Scientist: What is the starting design, and how does it sit? Here are the sequences.

Target, the tail terminator of Corynebacterium lizhenjunii (possibly one domain): MITAIEIVQAGLDGLVHVPVTHHVPRVRPERFVRVDQGPPREITPVADQALVIIQVYAPDDAAGEEWAIETSGLIHGALAHRWFEMGERVFGWEVSQGPHPFPDPDVPDCVRWQLSGTLLFSPTSAG

Starting nanobody, numbered sequentially rather than by an antibody scheme: DVQLQASGGGSVQAGGSLRLSCVASQNVSSFTLLGWYRQVPGSQRERVALIMKKLTAAAGSVEGRFTISRDNAKNSIYLQMNNLKPEDSAVYYCRADSGEEYWGQGTQVTVSS

Backbone model:
Amino acid sequence: MITAIEIVQAGLDGLVHVPVTHHVPRVRPERFVRVDQGPPREITPVADQALVIIQVYAPDDAAGEEWAIETSGLIHGALAHRWFEMGERVFGWEVSQGPHPFPDPDVPDCVRWQLSGTLLFSPTSAG
Amino acid sequence: DVQLQASGGGSVQAGGSLRLSCVASQNVSSFTLLGWYRQVPGSQRERVALIMKKLTAAAGSVEGRFTISRDNAKNSIYLQMNNLKPEDSAVYYCRADSGEEYWGQGTQVTVSS
Repeated sequence: MITAIEIVQAGLDGLVHVPVTHHVPRVRPERFVRVDQGPPREITPVADQALVIIQVYAPDDAAGEEWAIETSGLIHGALAHRWFEMGERVFGWEVSQGPHPFPDPDVPDCVRWQLSGTLLFSPTSAG
Repeated sequence: DVQLQASGGGSVQAGGSLRLSCVASQNVSSFTLLGWYRQVPGSQRERVALIMKKLTAAAGSVEGRFTISRDNAKNSIYLQMNNLKPEDSAVYYCRADSGEEYWGQGTQVTVSS
């Protein structure tokens, strides 16, 4: 069984040049991307649907915010327009929220930009 | 058990067109995922186009040139290929899936300069 998080992490690996994690790391990089998901739902015998939340973290300064805006825009564009190229397990992406600032109260020295969408995907490793 | 019979391949000059067909031994409307894939020897099979319910999509490398469709009355899946290029040369495979995966035997497409 493959999760929406794992599929998106794999799809972003060649797109961004910073760590792509599910959790905020204990030893934080200056810049990283976090991927989270809501509960999956089977919509066909071959496809699940899940909300995916993507958060881009950078230092709380002008350069960090510019990078976070650009990186979240890059991820958004790839998912909105090039999801077909993210892997054979991906059957679609529907934008929920485009990139927007969304501070993390637990990480006050970072800016955070968030985007979200619904991933349509194959959860099985066979086939 | 489902069988898929692929046909319509052949040799064509660059800029030409071909229409691939895939006839299923069962009603194609019973499958939720239909697709066309291609493979060049020594490379991985790549997804070219898909139908998922009413959604259709195609690879960026063939965008605007290839169209996947189905005809439920004829139990058939099609790939209309226009403005063919030499890099489109490959064996093309159809796929049908509704929890169990079925593949056609392949049909060769050769595009010459």

Colleague: All structures and binding effects here are computed, not measured. The nanobody's CDR2 covers the target's helical W83 and F84 and, with CDR1, reaches strand residues T44 and F91. CDR3 meets the target's V46 loop. Framework R47 hydrogen-bonds to the target backbone at F84, G87, E88 and V90, and the backbone of framework G60 bonds to target E85.

Scientist: Take A to G at position 57, in CDR2, where the alanine rests against target W83 and F84.

Colleague: This mutant is predicted to bind better and becomes the baseline. Glycine only grazes those rings, while binder M52 gains contact with target A47. Losing the methyl may let CDR2 settle differently.

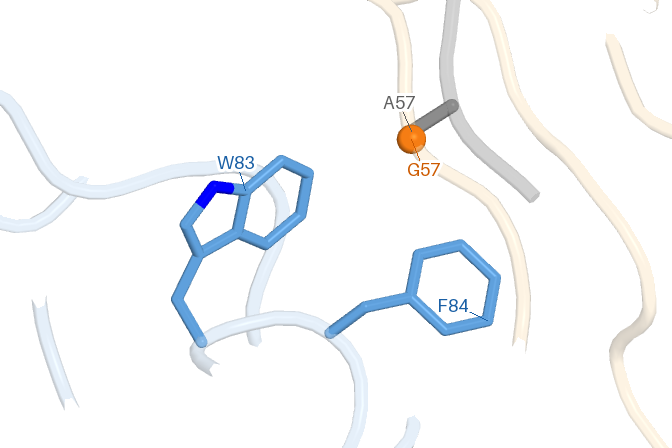
A to G at position 57 beside target W83 and F84, with the old side chain gray, the new orange and target residues blue. Each close-up shows one of several predicted models, with close polar atoms joined by dashes; some don't hold up in repeat predictions, and the text doesn't count them.

Scientist: What about T to S at position 56 with D to I at position 97, in CDR3? The old residues skim target W83 and V46, respectively.

Colleague: Predicted binding is far worse, with no reliable placement on the target. Such light contacts don't explain that, and neither replacement can be singled out.

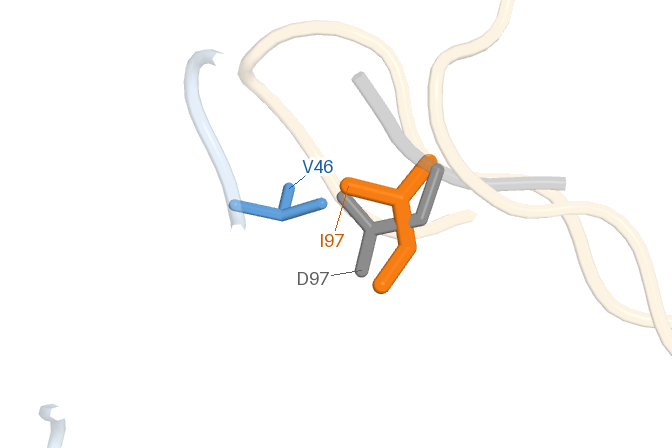
D to I at position 97 near target V46, overlaid on the baseline pose.

Scientist: Suppose we combine T to G at position 32, M to N at position 52 and T to A at position 56. CDR1's T32 touches target T44, M52 touches A47 and F91, and T56 brushes W83.

Colleague: The mutant is expected to bind far worse, and its position is uncertain. Polar asparagine may suit that greasy patch poorly, though the other replacements could matter as much.

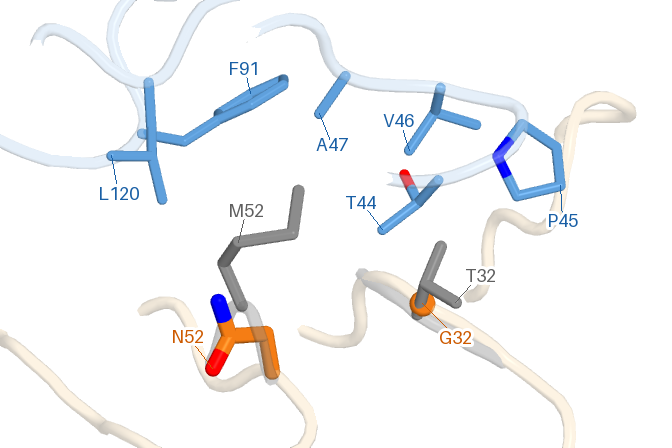
M to N at position 52 and T to G at position 32, overlaid on the baseline pose near target T44, A47 and F91.

Scientist: And L to Y at position 50 with D to Y at position 97? The CDR2 leucine lies against target F84, and the aspartate grazes V46.

Colleague: That pair is predicted to bind far worse, without a dependable pose. One or both tyrosines may be too bulky.

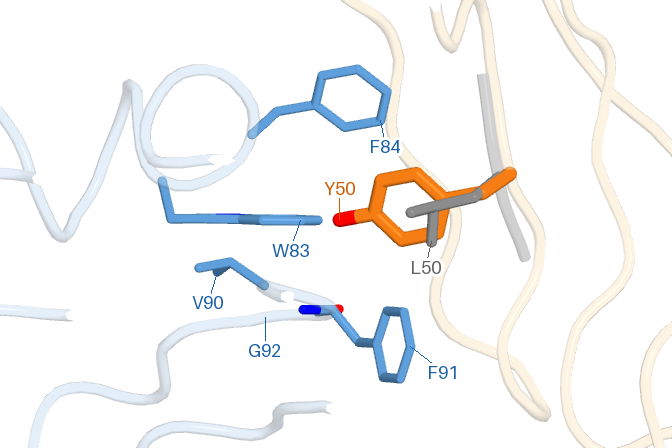
L to Y at position 50, overlaid on the baseline pose near target W83, F84 and F91.

Scientist: Consider G to M at position 57, A to W at position 58 and A to E at position 59. G57 skims target W83 and F84, A58 skims F84 and E85, and A59 sits against F84.

Colleague: Far worse binding is predicted, and no clear arrangement emerges. Three larger side chains, one charged, plausibly crowd the target helix.

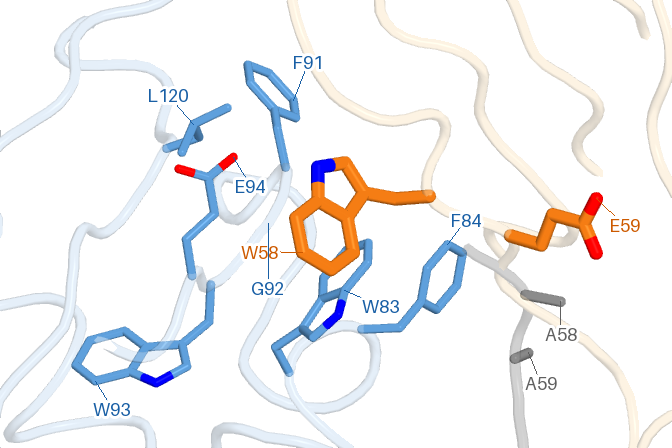
A to W at position 58 and A to E at position 59, overlaid on the baseline pose near target W83 and F84.

Scientist: How about L to T at position 33, in CDR1, with G to A at position 57? The leucine contacts target F91, and the glycine brushes W83 and F84.

Colleague: It is predicted to bind far worse, with no trustworthy pose. The starting design accommodates A57, so suspicion falls on threonine, probably too polar a partner for target F91.

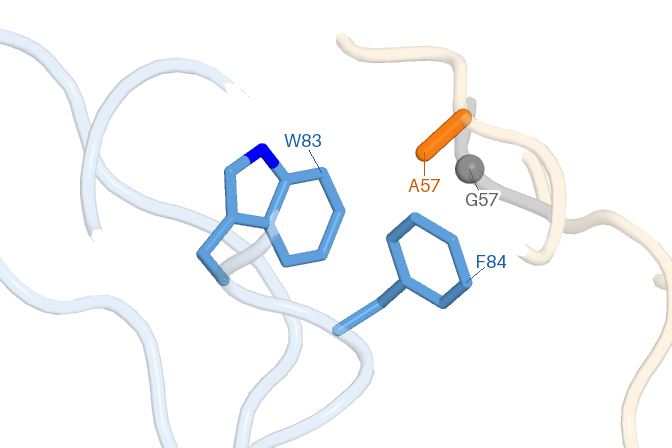
G to A at position 57 beside target W83 and F84.

Scientist: What does D to I at position 97 do alone, given the aspartate's faint contact with target V46?

Colleague: The prediction is worse binding. Isoleucine meets target V46 more fully and binder R95 bonds to the backbone of target G127, but binder K53 leaves target T44, which may offset those gains. Since a pose survives here, the serine at 56 probably contributes to the earlier pair's larger drop.

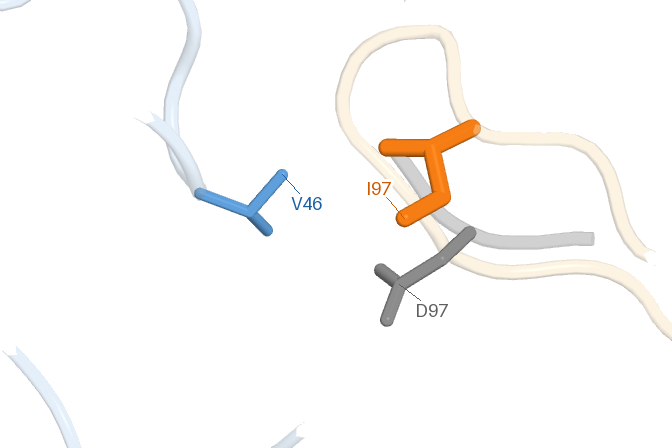
D to I at position 97 beside target V46.

Scientist: Take L to Q at position 55 with A to L at position 59. In CDR2, L55 lies against target W83 and G92, and A59 against F84.

Colleague: This mutant is modelled to bind far worse and cannot be placed reliably. Glutamine may weaken a hydrophobic contact, or leucine may overfill the space beside target F84.

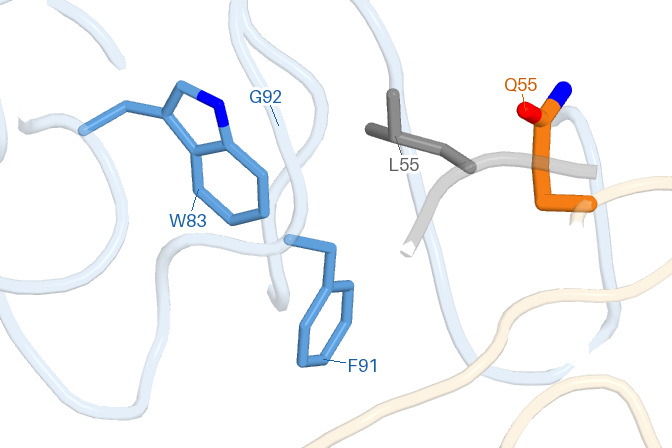
L to Q at position 55, overlaid on the baseline pose near target W83, F91 and G92.

Scientist: What about L to P at position 33, L to V at position 50 and M to F at position 52? L33 touches target F91, L50 touches F84, and M52 touches A47 and F91.

Colleague: Together they are predicted to bind better, and all three enter the baseline. P33 keeps target F91, V50 touches W83 as well as F84, and F52 adds I43 and L120. Binder L55 gains target E94 and L120, though K53 loses T44. Smaller nonpolar neighbours may let the new ring spread across the strands, but the credit can't be divided.

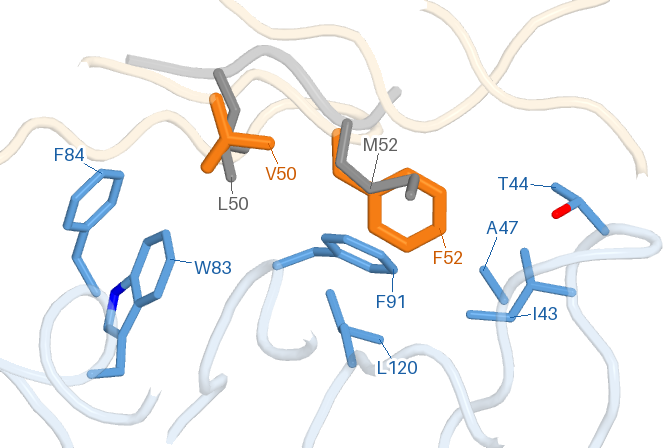
M to F at position 52 and L to V at position 50 among target I43, A47, W83, F84, F91 and L120.

Scientist: In CDR3, consider D to G at position 97 with G to R at position 99. D97 now rests on target V46, and G99 skims P45 and V46.

Colleague: Predicted binding is about the same, so the baseline stays. G97 largely lets go of target V46 while R99 reaches P45, perhaps an even trade.

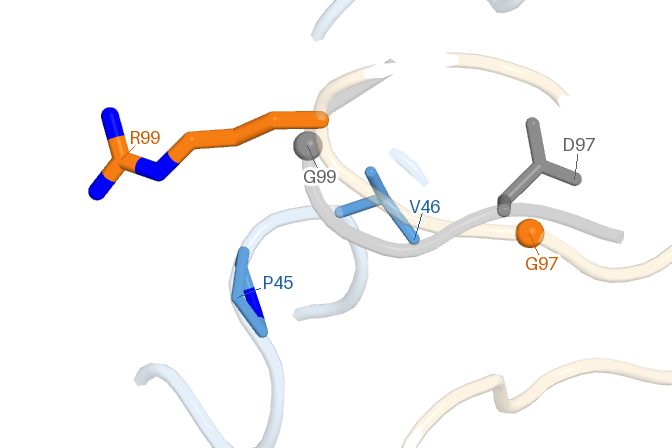
G to R at position 99 and D to G at position 97 beside target P45 and V46.

Scientist: And T to N at position 32, P to L at position 33 and A to M at position 58? T32 contacts target T44, P33 contacts F91, and A58 grazes F84 and E85.

Colleague: The mutant is expected to bind worse. Each new residue keeps those contacts, yet binder V50 loses target W83, and binder L55 loses E94 and L120. The added bulk may nudge CDR2 out of place.

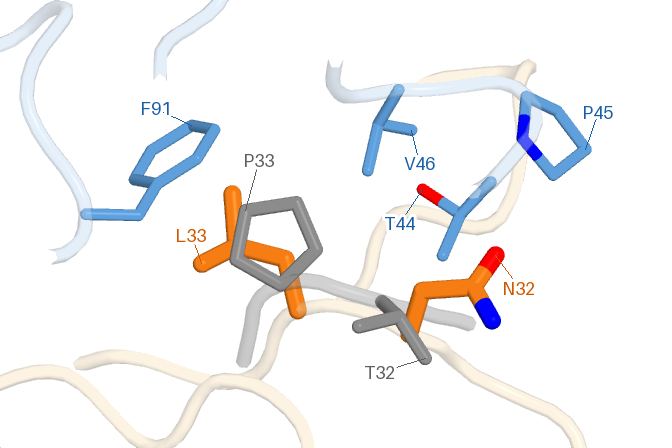
T to N at position 32 and P to L at position 33 near target T44 and F91.

Scientist: Suppose we pair D to I at position 97 with G to S at position 99. The aspartate touches target V46, and the glycine brushes P45 and V46.

Colleague: This one is predicted to bind better and takes over as the baseline. I97 now meets target F91, S99 skims V46, and binder K53 hydrogen-bonds to target Q49. Isoleucine alone lowers predicted binding in the earlier setting, so the gain presumably depends on the serine or the reshaped surface around F52.

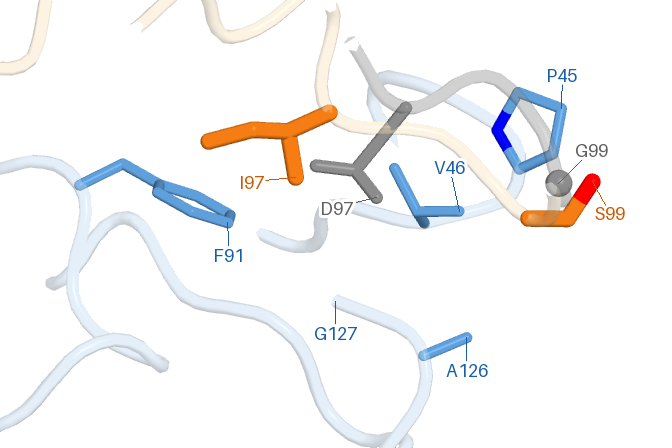
D to I at position 97 and G to S at position 99 near target P45, V46 and F91.

Scientist: What about A to Y at position 58 with I to D at position 97? A58 grazes target F84 and E85, and I97 lies against F91.

Colleague: Little change in binding is predicted, and the baseline stands. Y58 only brushes target F84. D97 keeps F91, and its backbone and that of binder S98 bond to target T44. Binder K53 forms a salt bridge with target E94, and P33 gains target A47 as F52 loses it. Isoleucine therefore seems dispensable, perhaps because polar bonds compensate.

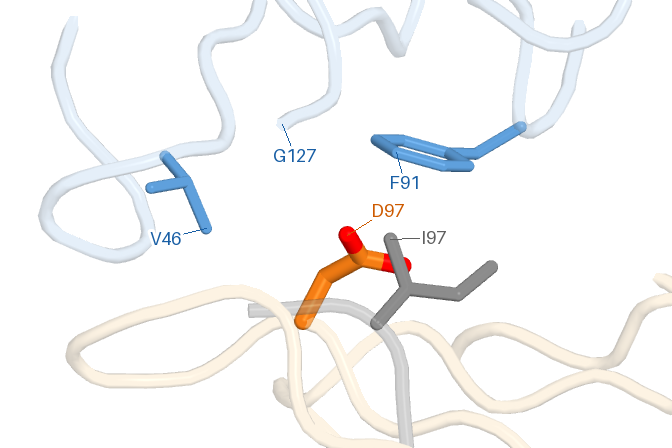
I to D at position 97 near target V46, F91 and G127.

Scientist: Take K to T at position 53 with S to M at position 98. The CDR2 lysine bonds to target Q49, and the CDR3 serine skims V46.

Colleague: Worse binding is predicted. T53 merely grazes target L120 and M98 still only skims V46, although binder I97 gains contact with V46. Threonine is probably too short to reach target Q49, but its effect isn't isolated.

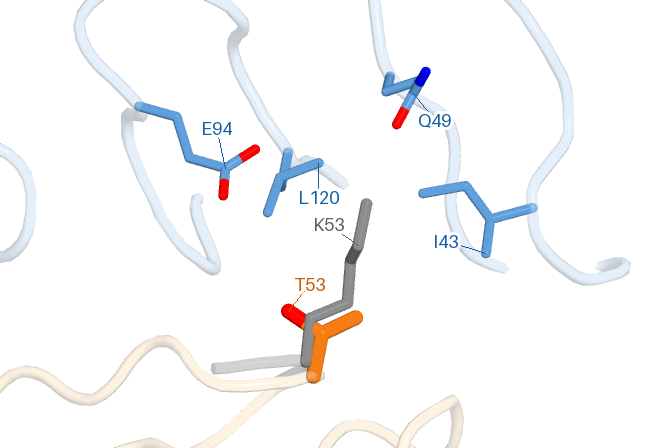
K to T at position 53 near target Q49, E94 and L120.

Scientist: How about A to F at position 58 with I to V at position 97? Again, A58 brushes target F84 and E85, and I97 contacts F91.

Colleague: They are predicted to bind worse. F58 hardly reaches target F84, while V97 touches V46 and F91. Binder K53 pairs with target E94 and F52 loses A47. Both shifts also occur in the Y58 mutant, so they don't explain the drop by themselves.

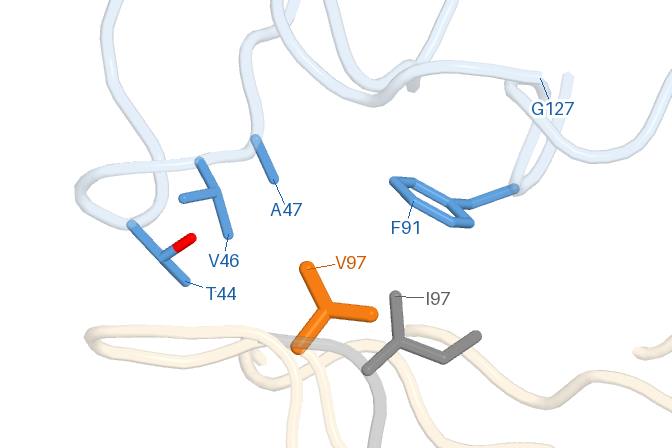
I to V at position 97 near target V46, A47 and F91.

Scientist: And L to Y at position 55, where leucine lies along target G92, W93 and E94?

Colleague: That mutant is expected to bind worse. Tyrosine touches target G92 and L120 and hydrogen-bonds to E94, but it gives up W93, and binder K53 loses its bond to target Q49. The rigid ring apparently fits this strand less well.

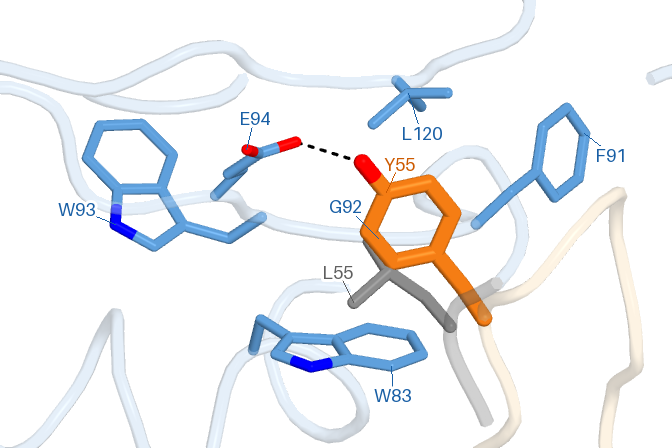
L to Y at position 55 near target G92, W93, E94 and L120.

Scientist: Which design comes out best overall?

Colleague: The one carrying P33, V50, F52, G57, I97 and S99. It is predicted to bind far better than the start, with a confidently modelled interface.

Final sequence: DVQLQASGGGSVQAGGSLRLSCVASQNVSSFTPLGWYRQVPGSQRERVAVIFKKLTGAAGSVEGRFTISRDNAKNSIYLQMNNLKPEDSAVYYCRAISSEEYWGQGTQVTVSS

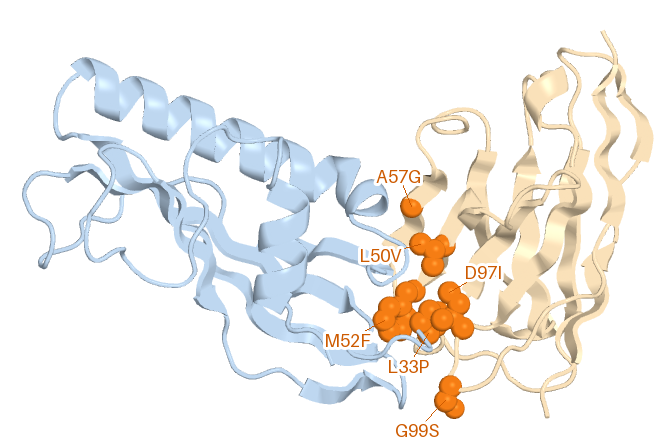
The final complex, with the target pale blue, the binder pale orange and side chains that differ from the start as orange spheres.

Scientist: So what does this target want from a binder?

Colleague: The predictions favor nonpolar cover around target F91: an aromatic F52 that also spans I43, T44, A47 and L120, with compact P33 and V50 nearby and binder F31 against target I43. Binder V50 and A59 meet target F84, and glycine is preferred to alanine at 57. Leucine at 55 suits the target's G92 to E94 strand, and the long lysine at 53 reaches Q49. Framework R47 and G60 supply hydrogen bonds, though neither is varied. Position 97 also meets target F91, but its preference depends on context.

The predictions argue against tyrosine at 55 and threonine at 33. More tentatively, because these replacements come in groups, they discourage polar residues at 52 and 55, shortening 53, altering T56, and bulk at 50, 57 or 59.